# Fitting a nanobody to the acidic face of an Asp23/Gls24 protein

One aspartate sits at the centre of this site, flanked along its helix by a second aspartate and a glutamate. This acidic stripe belongs to the target, an Asp23/Gls24 family envelope stress response protein from Mycoplasmatota, and the binder facing it is a nanobody.

Target sequence: MNWINVSYNSNQTYIVQESALLNAIELVISSAKNVIKSSVPKLEIDPDHSNLNILIEIKLKNITKEHDPYSIVKDLTFDIEESVRALIDKKPKNVQVILLDIY

Starting nanobody: QVQLVESGGALVQPGGSLRLSCAASGFIRRPSETRWYRQAPGKEREWVAGIHFRVDSTSYEDSVEGRFTISRDDARNTVYLQMNSLKPEDTAVYYCAADVKIRPGVGLDYWGQGTQVTVSS

That central residue is the target's Asp79, between Asp75 and Glu82. Numbering runs sequentially along each chain, without an antibody scheme. Every mutation is on the binder and is made in the parent, the best design so far. All the structures, gains and losses here are computed, not measured.

## The charged contacts

Think of arginine 29 to tyrosine plus lysine 101 to leucine as a predicted downgrade to binding. In CDR1, Arg29 forms a salt bridge with the target's Glu82, while tyrosine finds no lasting partner. In CDR3, Lys101 bridges the target's Asp75 and Asp79, while leucine only grazes Asp79. Removing two positive charges from an acidic site probably hurts, though this pair cannot apportion the blame.

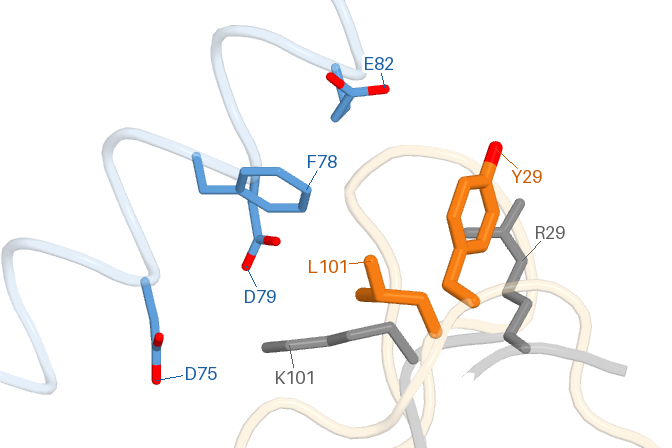
Lysine 101 to leucine and arginine 29 to tyrosine, with old side chains gray, new ones orange, and the target's Asp75, Phe78, Asp79 and Glu82 blue. Dashes in these pictures mark polar contacts in a single prediction; the text goes by what most predictions agree on, which may be fewer bonds.

In silico, the lysine 101 to asparagine mutant's affinity declines sharply relative to the parent. It has no reliable docked position, so its contacts are unknown. A short, neutral amide seems a poor substitute for a long, charged side chain that reaches two aspartates.

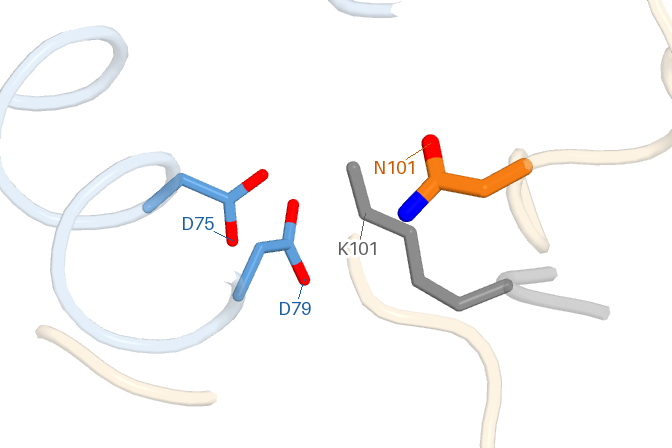
Lysine 101 to asparagine, laid onto the parent's pose beside the target's Asp75 and Asp79.

Aspartate 99 to glutamine earns a flag for a possible gain in predicted affinity. This CDR3 aspartate only brushes the target's Lys33, and glutamine makes no stable contact. Elsewhere, the binder's Arg35 gains a salt bridge to the target's Glu66 and, with the binder's Tyr37, packs against it, while Arg29 loses its bridge. The benefit looks indirect, perhaps from shedding a negative charge near an acidic surface. This mutant becomes the parent.

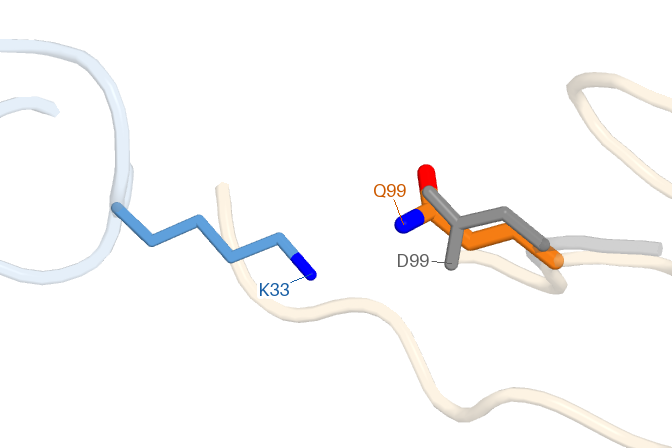
Aspartate 99 to glutamine, with the target's Lys33.

## Where CDR2 and CDR3 meet the helix

Think of proline 104 to glutamate as a major downgrade to modelled binding. In CDR3, the proline rests against the target's Asp79, Glu82 and Ser83, whereas the mutant cannot be placed with confidence. Glutamate plausibly brings charge repulsion while removing a ring that shapes the loop.

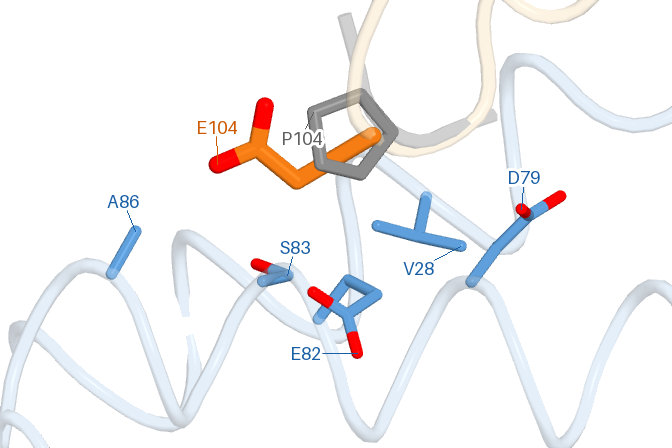
Proline 104 to glutamate, with the target's Asp79, Glu82 and Ser83.

With arginine 54 to valine, computed affinity falls far below the parent's. In this parent, the CDR2 arginine's one steady contact is with the target's Phe78, and valine keeps it. The binder's Val55 and Lys101 lose their packing against the target's Asp75 and Asp79, respectively. Lost positive charge may matter, since the direct contacts hardly explain so large a drop.

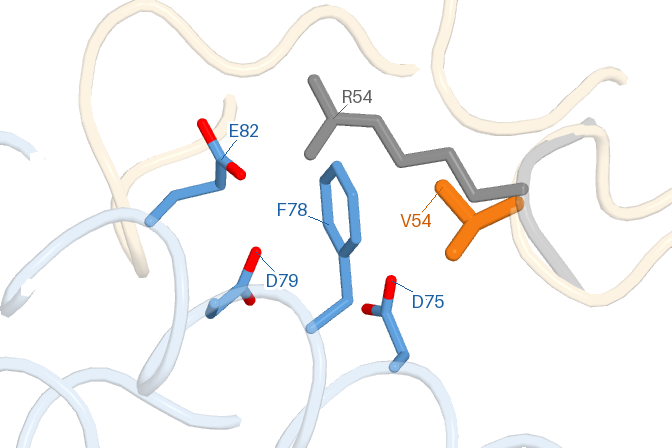
Arginine 54 to valine, with the target's Asp75, Phe78, Asp79 and Glu82.

Valine 55 to glutamine gets a flag for a possible loss of predicted affinity. This CDR2 valine nestles against the target's Tyr70, Ser71, Lys74 and Asp75. Glutamine adds hydrogen bonds to Ser71 and Asp75 but packs against only Ser71 and Lys74. The polar bonds apparently do not repay the loss of a compact, nonpolar fit.

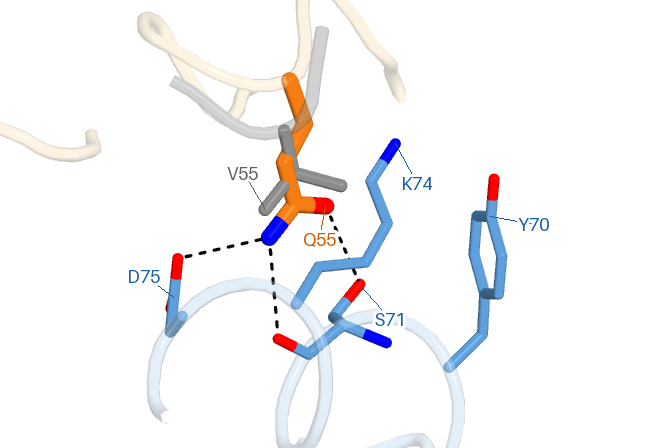
Valine 55 to glutamine, with the target's Tyr70, Ser71, Lys74 and Asp75.

Think of arginine 35 to serine with proline 104 to serine as a steep predicted downgrade to binding. In the parent, CDR1's Arg35 forms a salt bridge with the target's Glu66 and a hydrogen bond with its His67. No convincing complex emerges for the mutant. Losing either the arginine's charged reach or the proline's packing could be responsible.

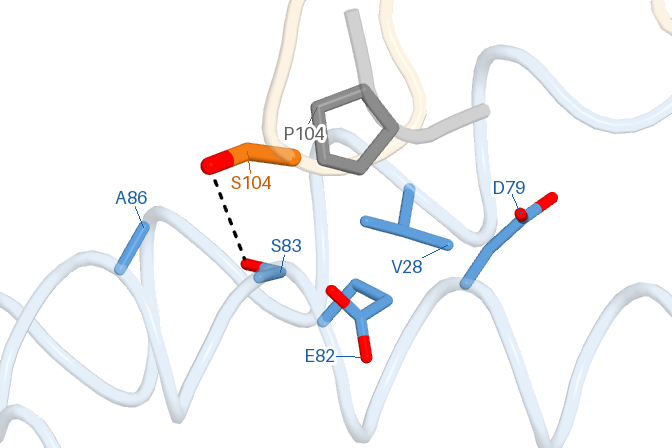
Proline 104 to serine, with the target's Asp79, Glu82 and Ser83.

In silico, combining valine 55 to phenylalanine with proline 104 to arginine leaves affinity far below the parent's. Two compact residues that lie against the target helix become bulky ones, and the nanobody finds no dependable orientation. Crowding at either position is a reasonable guess.

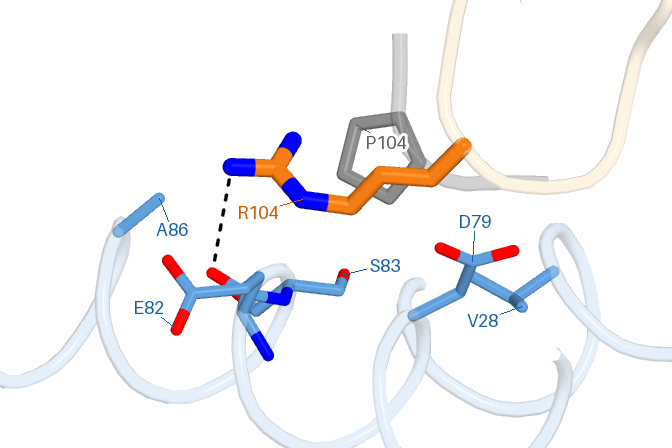
Proline 104 to arginine, with the target's Val28, Asp79, Glu82, Ser83 and Ala86.

## Along the helix from its leading loop

Flag serine 57 to arginine plus leucine 108 to valine as a possible gain in computed affinity. In CDR2, Ser57 only skims the target's Ser71, but arginine reaches the target's Asp68 for a salt bridge and lies against its Tyr70. The binder's Arg54 also gains a bridge to the target's Glu82. Neither residue at CDR3 position 108 holds a target contact, so Arg57 is the likelier contributor, though it is not tested alone. Both mutations carry forward.

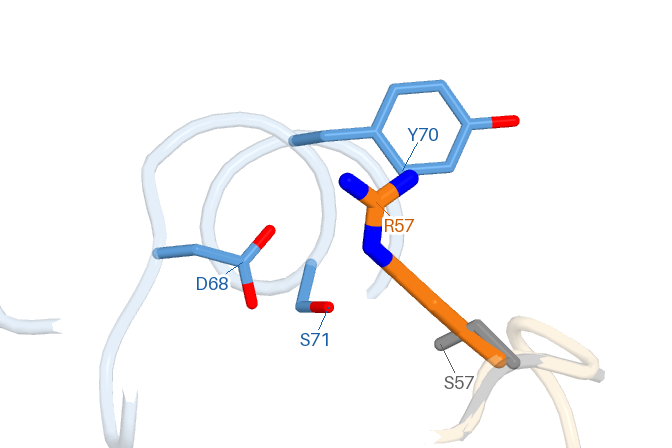
Serine 57 to arginine, with the target's Asp68, Tyr70 and Ser71.

Think of arginine 29 to histidine with arginine 54 to leucine as an expected downgrade to binding. In the current parent, Arg29 again bridges the target's Glu82, and Arg54 bridges all three acids of the stripe. Histidine holds no contact, and leucine offers only packing against the target's Lys74 and Phe78. Nonpolar contact seems unable to replace those charge pairs.

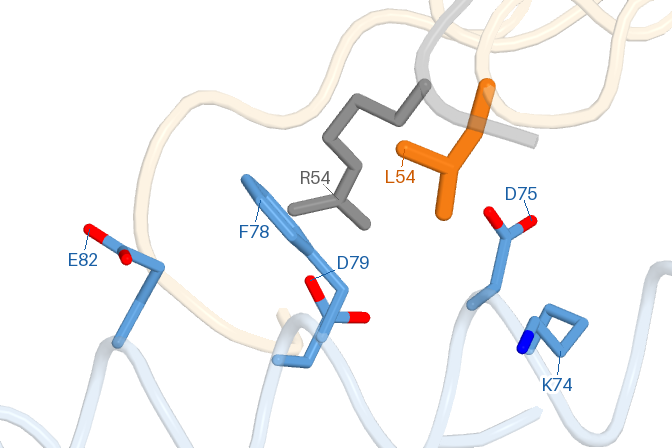
Arginine 54 to leucine, with the target's Lys74, Asp75, Phe78, Asp79 and Glu82.

For arginine 54 to isoleucine plus proline 104 to asparagine, modelled affinity declines steeply from the parent's. Isoleucine keeps the target's Phe78 but forfeits three salt bridges. Asparagine trades the proline's packing for contact with the target's Leu27 and a hydrogen bond to its Ser83. Both positions let go of the acidic stripe, which probably accounts for the drop.

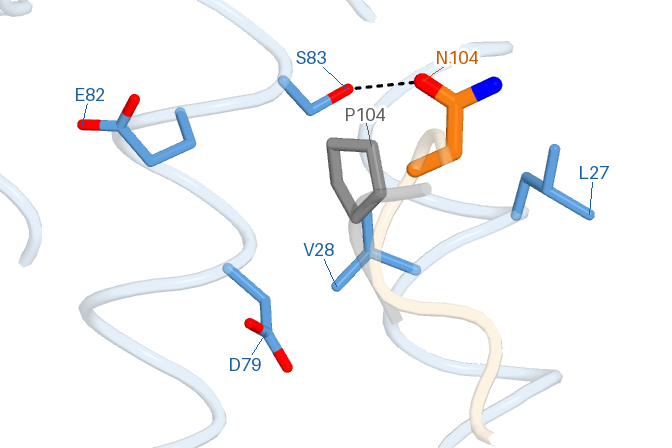
Proline 104 to asparagine, with the target's Leu27, Asp79, Glu82 and Ser83.

The flag on lysine 101 to histidine is a possible loss of predicted affinity. A hydrogen bond to the target's Asp79 replaces salt bridges to both Asp75 and Asp79, and the binder's His52 loses its hold on Asp75. Like asparagine and leucine, histidine is shorter than lysine and usually uncharged, which suggests that this position needs both reach and charge.

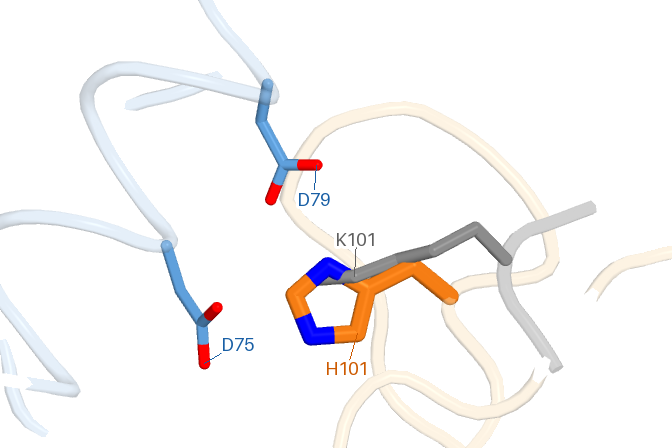
Lysine 101 to histidine, with the target's Asp75 and Asp79.

Think of arginine 54 to glutamine as a large downgrade to computed binding. Glutamine still leans on the target's Phe78, but the three salt bridges disappear. Polar and nonpolar replacements alike now trail arginine, pointing to its charge as the missing ingredient.

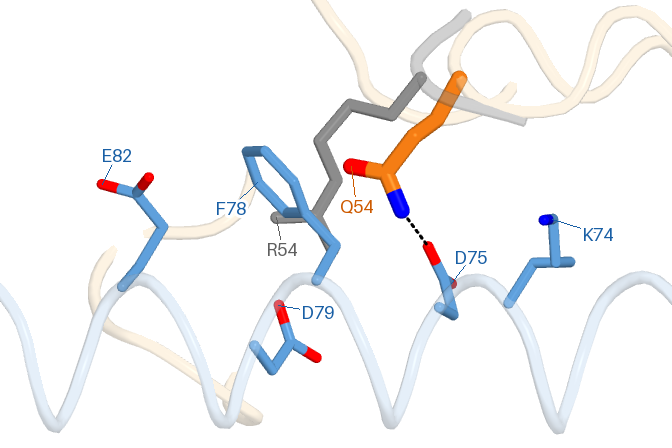
Arginine 54 to glutamine, with the target's Asp75, Phe78, Asp79 and Glu82.

## The neighbouring helix and the rim

In silico, the glycine 105 to arginine mutant's affinity drops far below the parent's. This CDR3 glycine hydrogen-bonds through its backbone to the target's Asp79. Arginine reaches the target's Leu27, Val28 and Ser31, but that bond is lost, along with contacts from the binder's His52, Val55 and Lys101 to the stripe. The large side chain may push the loop out of place.

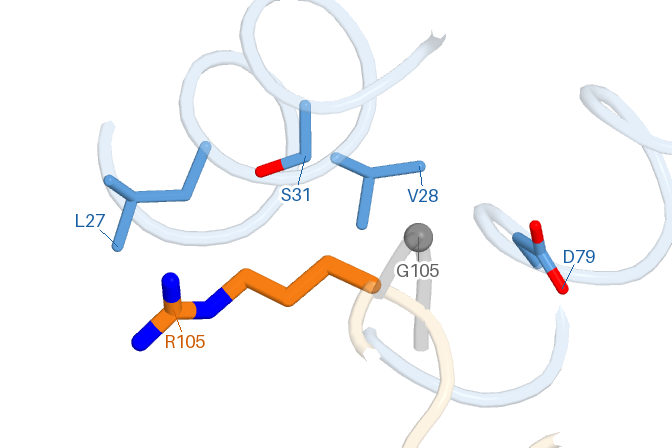
Glycine 105 to arginine, with the target's Leu27, Val28, Ser31 and Asp79.

Flag serine 59 to tryptophan plus glycine 105 to alanine as a possible gain in modelled affinity. In CDR2, Ser59 scarcely meets the target's Lys65, whereas tryptophan rests on the target's Asp68 and hydrogen-bonds to its Glu66 backbone. Alanine keeps the backbone bond to Asp79 and tucks its methyl against the target's Val28, Ser31 and Ala32. Together these seem to outweigh some lost contacts with the target's Lys65 and Glu66, and both mutations join the parent.

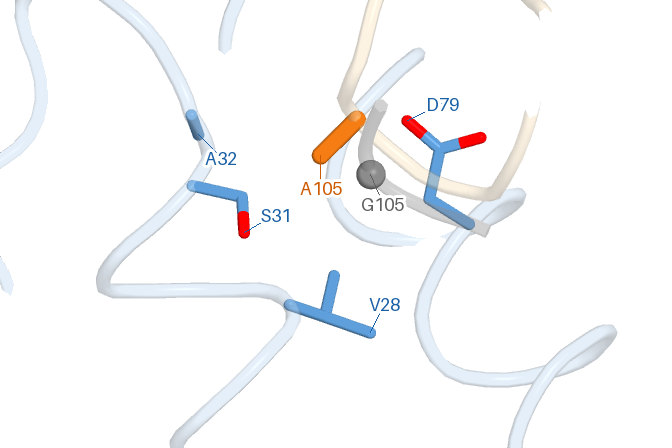
Glycine 105 to alanine, with the target's Val28, Ser31, Ala32 and Asp79.

Think of arginine 57 to threonine with alanine 105 to glycine as a predicted downgrade to binding. Threonine stays against the target's Tyr70 and hydrogen-bonds to its Ser71, but gives up the Asp68 salt bridge. Glycine retains the backbone bond and loses the methyl's packing. Either loss could explain the result.

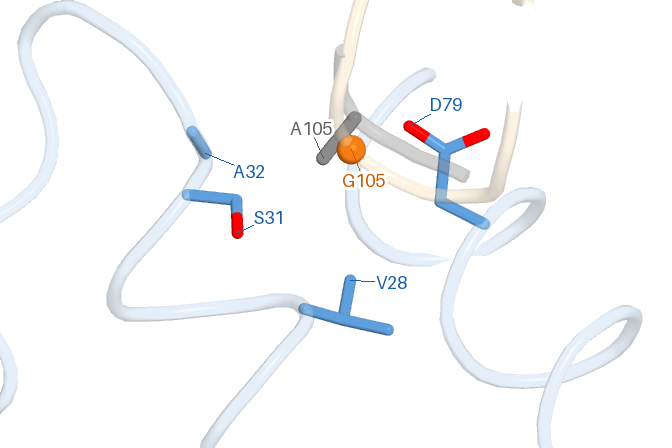
Alanine 105 to glycine, with the target's Val28, Ser31, Ala32 and Asp79.

## The whole interface

The best design combines aspartate 99 to glutamine, serine 57 to arginine, leucine 108 to valine, serine 59 to tryptophan and glycine 105 to alanine. Its predicted binding is far better than the starting nanobody's, and its interface is modelled with confidence.

Final nanobody: QVQLVESGGALVQPGGSLRLSCAASGFIRRPSETRWYRQAPGKEREWVAGIHFRVDRTWYEDSVEGRFTISRDDARNTVYLQMNSLKPEDTAVYYCAAQVKIRPAVGVDYWGQGTQVTVSS

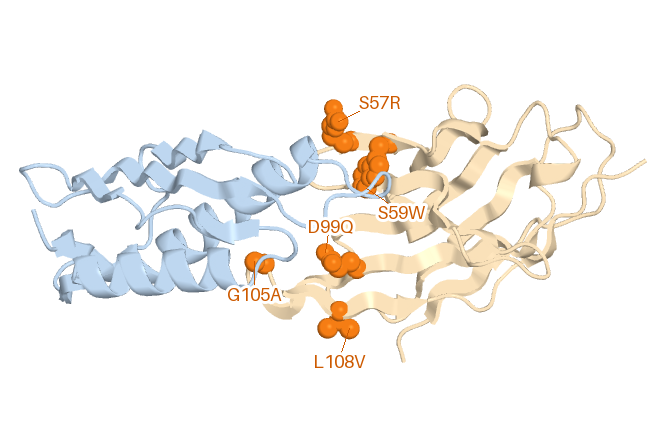
The final complex, with the target pale blue, the binder pale orange and side chains that differ from the start as orange spheres.

Above all, the predictions favor long, positive side chains at binder positions 54 and 101, facing the target's Asp75, Asp79 and Glu82. Around them, they favor compact packing from the binder's Val55 and Pro104, and a small residue at 105 that preserves the backbone bond. The binder's Arg35, Arg57 and Trp59 engage the target loop carrying Glu66 and Asp68, although the evidence for these, as for Ala105, comes from paired mutations.

The changes to avoid are neutral residues at 54 or 101, an acid at 104, and trading Val55's fit for hydrogen bonds. Even on this acidic target, positive charge appears to help only where it fits, so position 105 should stay small.